# Side-chain swaps in an antibody against a KaiB domain-containing protein

The target is a bacterial KaiB domain-containing protein: MFQLRLYVAGQTQRSRDAMRDLSALLEATMAGRYSLVIVDVLKEPEQAREYDVFATPTLVKSNPPPVRKVVGNFRDPERVLAGLGMRP

The starting antibody Fv, with heavy (HC) and light (LC) chains each numbered sequentially: VH: QVQLVESGGGVVQPGRSLRLSCAASGFTLSDYSVHWVRQAPGKGLEWVALIGFAFDLKYYADSVKGRFTISRDNSKNTVYLQVNTLRAEDTALYYCARDNNKYRITSRRYFEYWGQGTLVTVSS VL: QSVLTQPPSVSAAPGQMVTISCSGSSSKVRLGGASWYQHLPGTAPKLLIYDSNKRPSGIPDRFSGSKSGTSVTLGITGLQTGDEADYYCGTKVPGSIGYVFGGGTKLTVL

A model of the two together, with the target as the first chain:
């Protein structure tokens, strides 16, 4: 079970695009095997400190170890998977 | 205790519109996705639409795309389904149901909490 | 195209056992898990089984779920006349965030 956290800042088009692109990626590559928590750092800024998140959107894979982060956007599945330490 | 109560159903002519409401209590609506599911007379359950807990992301069954609009007012803890351009095939008992996932998306989705439904009848 | 296929009806006598199958056209039920709902006339659907084989609190253990390949199965033992209902499987569709129900199975207790 992959444990993932998506950090965003507010209800912006960038946040919606990140969520859409990430959802498509997770369903294509990790169907049945993931849990994704959404953290809005404007509402819960303390949660960003746990993984040293300084930019949004940021995707964190907290499980399985090691912890990995992908920053920016999630339009390119190969870039995201490589950044999470997961090769096709 | 978690409760969902639908309202806004009625008898309408084809081509008309209704707004269905789903009033939630016992939980914070903005923490969960909410779904609409309908059952036409003599038919099975049909998933209709959802509104996501985050960013009001919306998804519709193909049978209602372009005609139905789901929305949410968190200050009233209520979800709405605007049902436009109604057809005879839209005659159904409409349920709202709460997604199992609190402030998360998983590949495992199920509905433990449902309303009792509101009836929409489209007749000429 | 059918995504989830159920038999239209099953029947058995009180005290007996039935199984109700739910088959996907792909590996969706293997990957995402499935749920079972009981729907009695005049009431809201009731969750019996989630995640293929787990029971919510308050559901008696004579209701069980299992998974094999692209299929899931609801088992009901010790049938009672009150079990006469429609039964639906449901799952999140892989590659989509929507949901789908099977066509439903009418259980008649003879």
């Amino acid at each position: 079970m992959f444990q993932l956290r998506l950090y965003v800042a507010g209800q912006t088009q960038r946040s919606r695009d990140a969520m859409r692109d990430l959802s498509a990626l997770l369903e294509a590559t990790m169907a049945g095997r993931y849990s994704l928590v959404i953290v809005d750092v404007l509402k819960e800024p303390e949660q960003a400190r746990e993984y040293d998140v300084f930019a949004t959107p940021t995707l964190v894979k907290s499980n399985p170890p090691p912890v990995r982060k992908v920053v920016g956007n999630f339009r390119d599945p190969e870039r995201v998977l490589a950044g999470l330490g997961m090769r096709p | 205790q978690v409760q969902l109560v639908e309202s806004g159903g009625g008898v309408v002519q084809p081509g008309r519109s209704l707004r269905l409401s789903c009033a939630a209590s016992g939980f914070t609506l903005s923490d969960y996705s909410v779904h609409w599911v309908r059952q036409a007379p003599g038919k099975g359950l049909e998933w209709v639409a959802l509104i996501g807990f985050a960013f009001d992301l919306k998804y519709y069954a193909d049978s209602v795309k372009g005609r139905f609009t789901i929305s949410r007012d968190n200050s009233k803890n209520t979800v709405y389904l605007q049902v436009n351009t109604l057809r005879a095939e839209d005659t159904a008992l409409y349920y709202c149901a709460r997604d199992n996932n609190k402030y998360r998306i998983t590949s495992r989705r199920y509905f433990e909490y449902w309303g009792q439904g509101t009836l929409v009848t489209v007749s000429s | 195209q059918s995504v989830l296929t159920q038999p239209p009806s099953v029947s058995a006598a009180p005290g007996q056992m039935v199984t109700i199958s739910c088959s996907g056209s792909s590996s969706k039920v293997r990957l995402g898990g499935a749920s079972w709902y009981q729907h009695l006339p005049g009431t809201a659907p009731k969750l019996l089984i989630y995640d293929s084989n787990k029971r919510p609190s308050g559901i008696p253990d004579r209701f069980s779920g299992s998974k094999s390949g692209t299929s899931v199965t609801l088992g009901i033992t010790g049938l009672q006349t009150g079990d006469e209902a429609d039964y639906y499987c449901g799952t999140k569709v892989p590659g989509s965030i929507g949901y789908v129900f099977g066509g439903g199975t009418k259980l008649t207790v003879l």

All structures and binding effects described here come from computer prediction, not laboratory measurement.

## Trial 1: HC R104V/R108Y and LC S96N

Q: HC Arg104 hydrogen-bonds to target Ser35 and rests on Val37. HC Arg108 grazes target Met1, and LC Ser96 grazes target Glu27. Do you expect these swaps to push affinity up or down?

A: Down, the prediction says. No reliable binding arrangement emerges. Valine cannot reproduce arginine's side-chain hydrogen bond, a possible cause, but any of the swaps could be responsible. The starting design remains the parent, the design the next trial builds on.

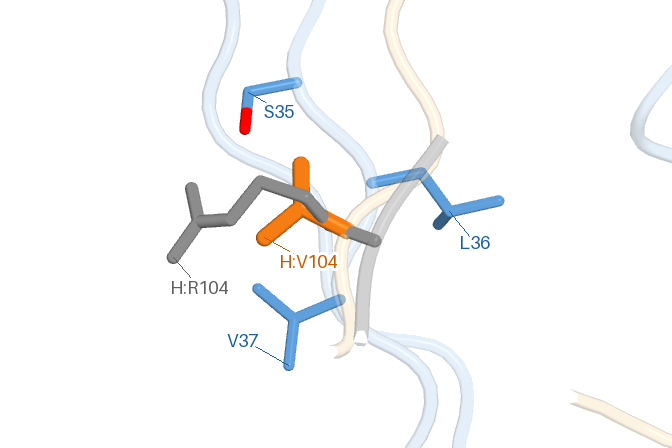
HC R104V near target Ser35, Leu36 and Val37, with the old side chain gray, the new one orange and the target blue. Only one of the repeated predictions is pictured each time, with dashes for its possible hydrogen bonds; some don't hold up in repeat predictions, and the text doesn't count them.

## Trial 2: HC A54M/Y103L

Q: HC Ala54 has no stable contact, while HC Tyr103 brushes target Leu36, Val37, Ile38 and Glu44. Does this pair raise, lower or preserve predicted binding?

A: It raises it, making this the parent. HC Met54 lies against target Ile38 and forms a backbone hydrogen bond with Gln11. HC Leu103 pairs backbone to backbone with target Ile38. Anchoring this strand residue from two loops plausibly helps.

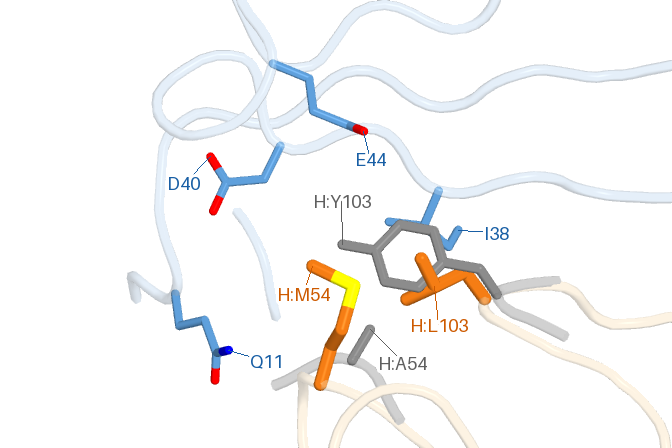
HC A54M/Y103L near target Gln11, Ile38, Asp40 and Glu44.

## Trial 3: HC L57I/L103V

Q: HC Leu57 rests on target Met19, and HC Leu103 bonds to the backbone of target Ile38. Would these swaps disrupt binding?

A: Yes, predicted binding is badly disrupted, and the parent stays. Both replacements branch next to the backbone, which could alter loop shape, but without a trustworthy modelled complex the cause is uncertain.

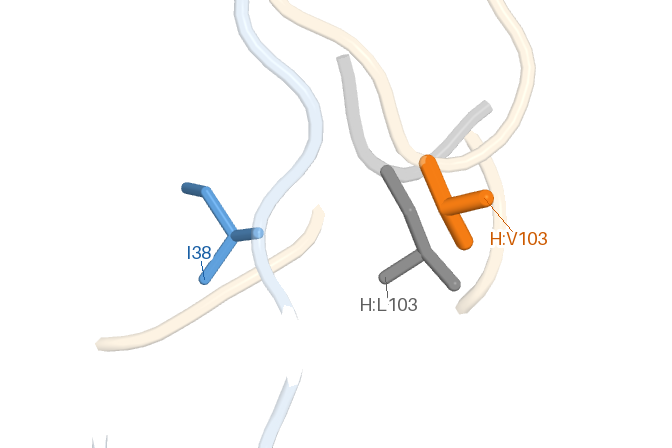
HC L103V near target Ile38.

## Trial 4: HC T28S/T106S

Q: HC Thr28 makes no lasting contact, and HC Thr106 sits against target Ser35. With a methyl group trimmed from each, does binding drop?

A: No, predicted binding climbs sharply, giving a new parent. Contacts at both positions are unchanged, but HC Ser107 gains hydrogen bonds to the backbone of target Arg33 and Tyr34, and HC Met54 packs against target Gln11. Less bulk at HC 106 may let CDR-H3 settle closer.

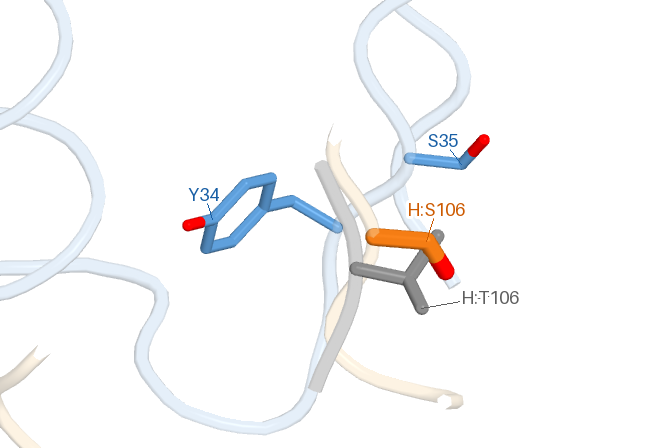
HC T106S near target Tyr34 and Ser35.

## Trial 5: HC F53I and LC S96W

Q: HC Phe53 leans on target Ile38, and LC Ser96 has a backbone hydrogen bond with target Glu27. In what direction, if any, would these swaps move binding?

A: Steeply downward in the prediction, so the parent stays. Both contacts survive, but HC Met54 and Phe55 lose contacts with target Gln11, and HC Phe55 leaves target Ile38. Despite some new packing elsewhere, CDR-H2 seems to be unsettled by one swap or both.

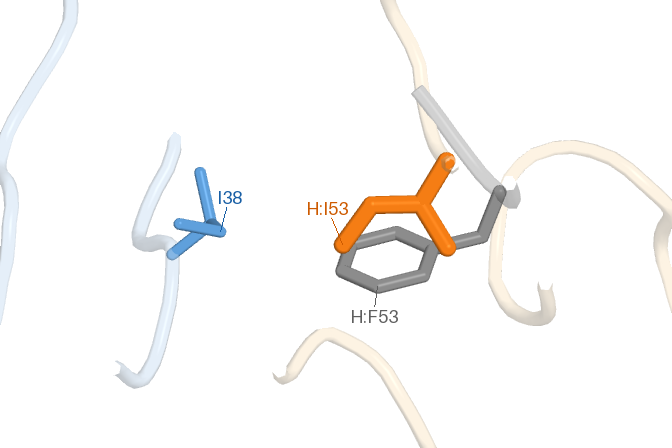
HC F53I near target Ile38.

## Trial 6: HC G52L/L103N

Q: HC Gly52 has no regular contact, and HC Leu103 holds target Ile38 through its backbone. Do these swaps make a better or a worse binder?

A: A better predicted binder, and the new parent. HC Leu52 reaches target Met19, adding hydrophobic contact that may explain the gain, while HC Phe55 and Leu57 make new contacts with target Arg16. HC Asn103 keeps the backbone bond, which evidently does not require leucine.

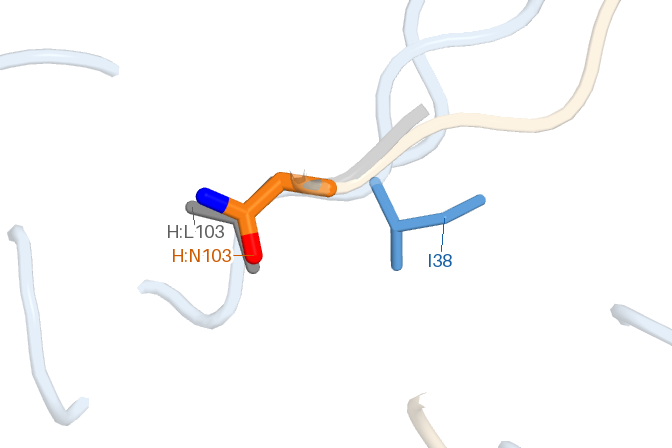
HC L103N near target Ile38.

## Trial 7: HC N103L/S107P and LC R30N/I97L

Q: HC Asn103 pairs with target Ile38, and HC Ser107 hydrogen-bonds to the backbone of target Gly32, Arg33 and Tyr34. LC Ile97 touches target Glu27, while LC Arg30 has no stable contact. Would you expect affinity to go up or down?

A: Up, as modelled, and all four swaps carry forward. HC Pro107 gives up the hydrogen bonds and nestles against target Met1 and Gly32, while HC Leu103 and LC Leu97 keep their predecessors' contacts. Proline may stiffen the loop usefully, but its share cannot be separated.

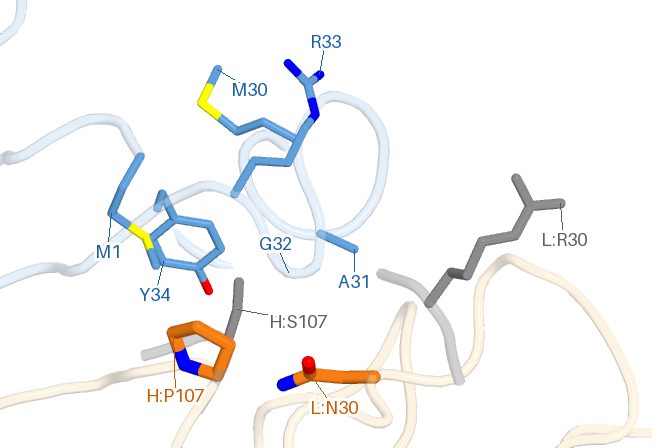
HC S107P and LC R30N, with target Met1, Gly32, Arg33 and Tyr34.

## Trial 8: HC L52F/F53L

Q: HC Leu52 touches target Met19, and HC Phe53 touches target Ile38. Does exchanging their side chains raise, lower or preserve binding?

A: It roughly preserves predicted binding, and the parent stays. HC Phe52 still meets target Met19, but HC Leu53 only skims target Ile38. HC Met54 shifts from target Ile38 to Val8, Gly10 and Asp40, perhaps offsetting the losses.

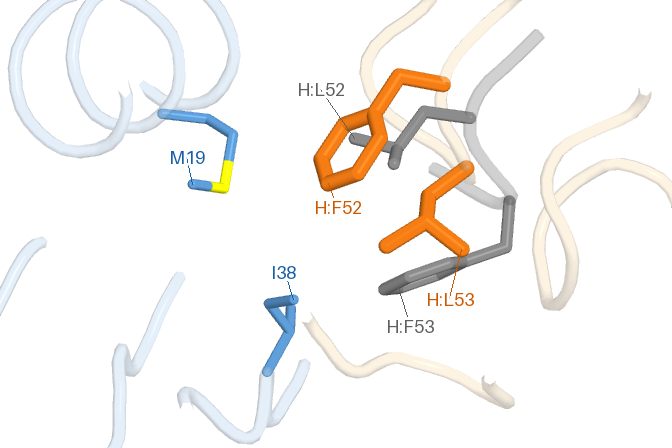
HC L52F/F53L near target Met19 and Ile38.

## Trial 9: HC S30T/L57E and LC G95S/L97K

Q: HC Ser30 grazes target Lys43, and HC Leu57 lies across target Arg16, Met19 and Arg20. LC Gly95 has a backbone hydrogen bond with target Glu27, which LC Leu97 also touches. Would these swaps disrupt binding?

A: Yes, predicted binding weakens, and the parent stays. HC Glu57 merely brushes target Met19, and LC Ser95 loses target Glu27. LC Lys97 gains a hydrogen bond to target Ser23, but neither new charge forms a salt bridge, so little seems to repay the lost contacts.

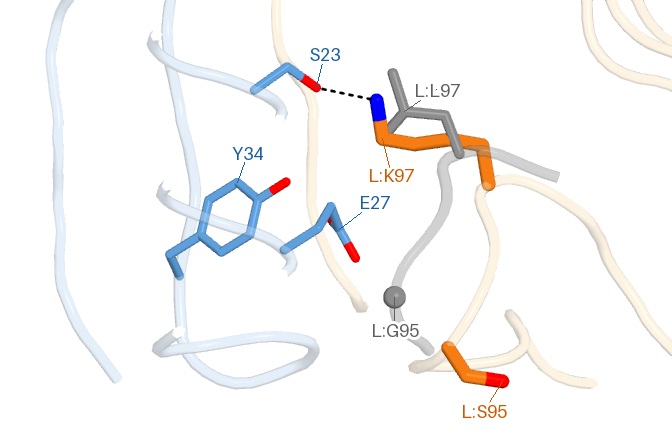
LC G95S/L97K near target Ser23, Glu27 and Tyr34.

## Trial 10: HC M54G/L103Y

Q: HC Met54 packs against target Gln11 and Ile38, and HC Leu103 pairs with that isoleucine's backbone. Does binding drop in this variant?

A: Yes, it is predicted to drop, so the parent stays. HC Tyr103 keeps the backbone bond and adds packing on target Ile38. HC Gly54 has only a backbone bond with target Gln11, making the missing methionine side chain the likelier cause.

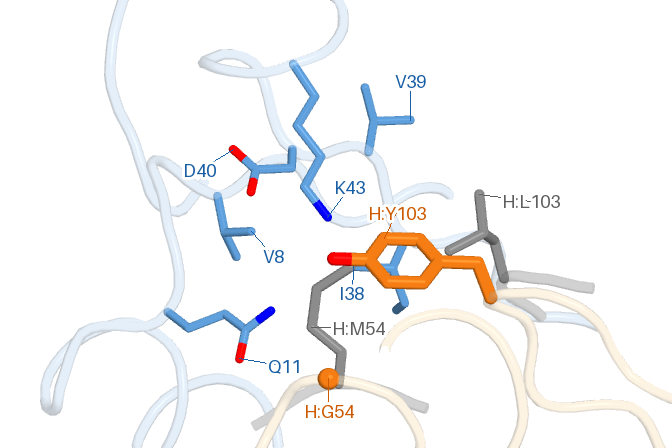
HC M54G/L103Y near target Val8, Gln11, Ile38 and Asp40.

## Trial 11: HC L103V/R104E

Q: HC Leu103 bonds to target Ile38, while HC Arg104 engages target Ser35 and Val37. Which way, if at all, would these swaps move binding?

A: Downward, by prediction, and the parent stays. HC Val103 keeps its backbone bond and also touches target Ile38 with its side chain. HC Glu104 still meets target Val37 but loses the hydrogen bond to Ser35, which probably costs affinity.

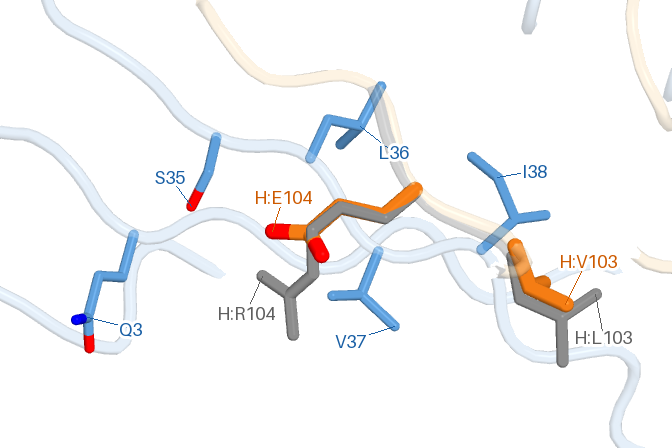
HC L103V/R104E near target Ser35, Val37 and Ile38.

## Trial 12: HC F53L/L103I

Q: HC Phe53 and Leu103 both meet target Ile38, by packing and backbone bonding respectively. Is this variant a better or a worse binder?

A: Neither; it is predicted to be comparable, and the parent stays. HC Ile103 keeps the bond, and HC Leu53 again makes only glancing contact. HC Met54 moves toward target Val8 and Gly10, and HC Ser30 hydrogen-bonds to target Gln11, possibly compensating.

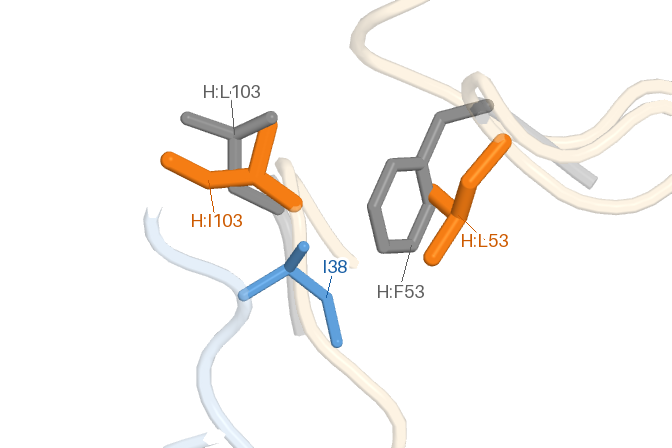
HC F53L/L103I near target Ile38.

## Trial 13: HC D56W/R104I

Q: HC Asp56 skims target Gln11 and Arg16, and HC Arg104 holds target Ser35 and Val37. What is your guess: does affinity go up or down?

A: Far down in the prediction, so the parent stays. HC Trp56 finds no stable contact. HC Ile104 moves to target Met19, Leu36 and Ile38, taking up a backbone bond with Leu36, while HC Leu52 and Phe53 lose their packing. CDR-H3 appears to slip along the strand, perhaps at CDR-H2's expense.

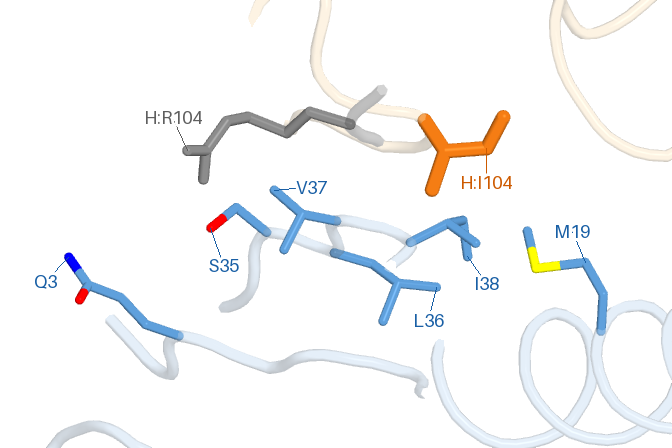
HC R104I near target Met19, Ser35, Leu36, Val37 and Ile38.

## Trial 14: HC D56G/L57D and LC S96T

Q: HC Asp56 lightly touches target Gln11 and Arg16, and HC Leu57 covers target Arg16, Met19 and Arg20. LC Ser96 has a backbone bond with target Glu27. Do these swaps raise, lower or preserve binding?

A: They raise predicted binding, and this becomes the parent. HC Asp57 forms a salt bridge with target Arg16, HC Phe53 gains target Met19, and LC Thr96 keeps its bond. The bridge may outweigh some lost CDR-H2 contacts. Glutamate made no such bridge in trial 9, so side-chain length or the neighboring HC Gly56 may matter.

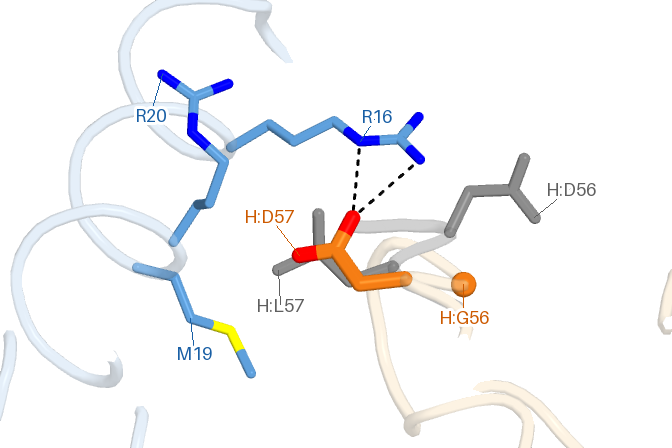
HC D56G/L57D near target Arg16, Met19 and Arg20.

## Trial 15: HC M54G and LC P56A

Q: HC Met54 rests on target Ile38, while LC Pro56 has no regular contact. Would these swaps disrupt binding?

A: Yes, modelled binding falls, and the parent stays. HC Gly54 only grazes target Gln11, and HC Leu52 loses target Met19. LC Ala56 makes no stable contact, so suspicion again falls on removing the methionine.

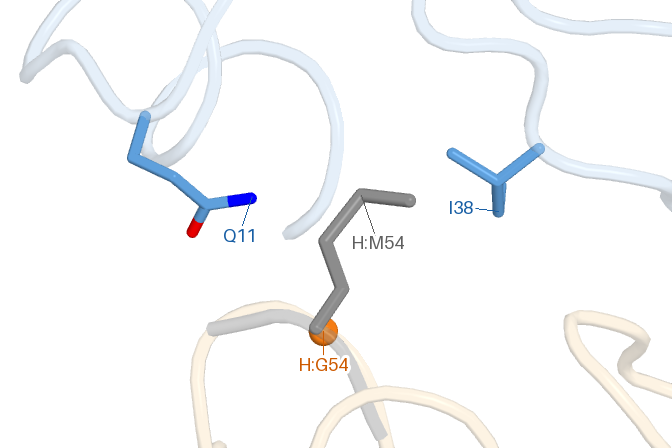
HC M54G near target Gln11 and Ile38.

## Trial 16: HC F55P and LC L97D

Q: HC Phe55 spans target Gln11, Ser15, Arg16 and Met19, with a backbone hydrogen bond to Arg16. LC Leu97 lies against target Glu27. Does binding drop?

A: Yes, predicted binding drops heavily, and the parent stays. HC Pro55 retains only packing on target Arg16. LC Asp97 puts negative charge beside target Glu27, and LC Gly95 loses its bond there. Lost aromatic packing and charge repulsion could both contribute.

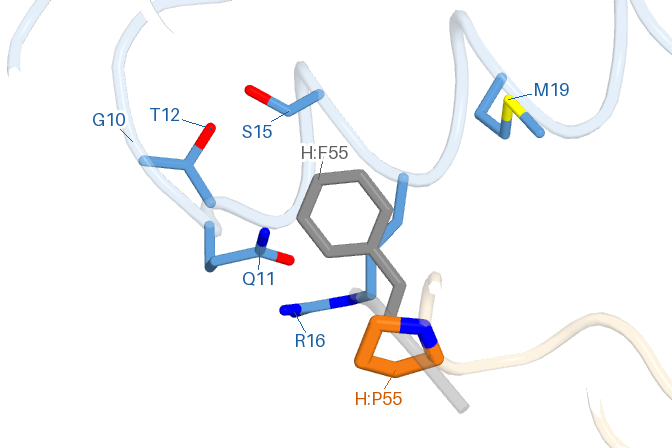
HC F55P near target Gln11, Ser15, Arg16 and Met19.

## What the target wants

The best design comes from trial 14, carrying HC T28S/G52L/A54M/D56G/L57D/Y103L/T106S/S107P and LC R30N/S96T/I97L. It has a confidently modelled interface and is predicted to bind far better than the start.

Its sequence: VH: QVQLVESGGGVVQPGRSLRLSCAASGFSLSDYSVHWVRQAPGKGLEWVALILFMFGDKYYADSVKGRFTISRDNSKNTVYLQVNTLRAEDTALYYCARDNNKLRISPRRYFEYWGQGTLVTVSS VL: QSVLTQPPSVSAAPGQMVTISCSGSSSKVNLGGASWYQHLPGTAPKLLIYDSNKRPSGIPDRFSGSKSGTSVTLGITGLQTGDEADYYCGTKVPGTLGYVFGGGTKLTVL

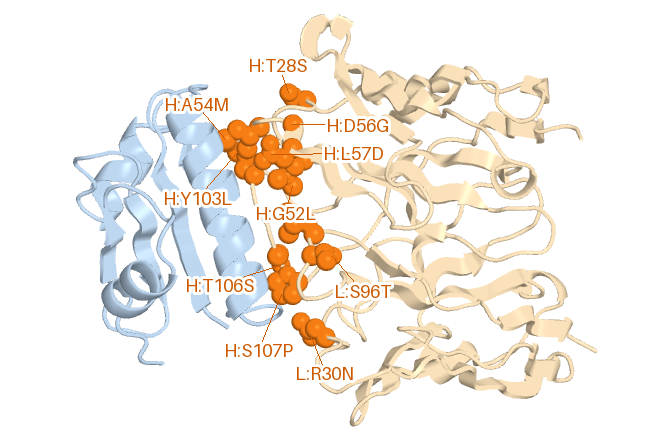
The whole final complex, with the target pale blue, the binder pale orange and side chains that differ from the start as orange spheres.

Since swaps always came in groups, individual preferences are inferences. In CDR-H2, the predictions favor hydrophobic side chains at HC 52 to 54 over target Met19 and Ile38. They also favor phenylalanine at HC 55 against the target helix, and aspartate at HC 57, following glycine, to meet target Arg16.

In CDR-H3, they favor backbone pairing of HC 103 and Ile105 with target Ile38 and Leu36. Many side chains support the bond at HC 103, whereas every variant replacing HC Arg104 fares worse. Serine at HC 106 and proline at HC 107 appear to suit this loop.

In CDR-L3, they favor surrounding target Glu27 with a salt bridge from LC Lys92, backbone bonds from LC Gly95 and Thr96, and packing from LC Leu97.

The predictions argue against stripping the side chain from HC 54, putting proline at HC 55, losing HC Arg104 or placing an acid beside target Glu27.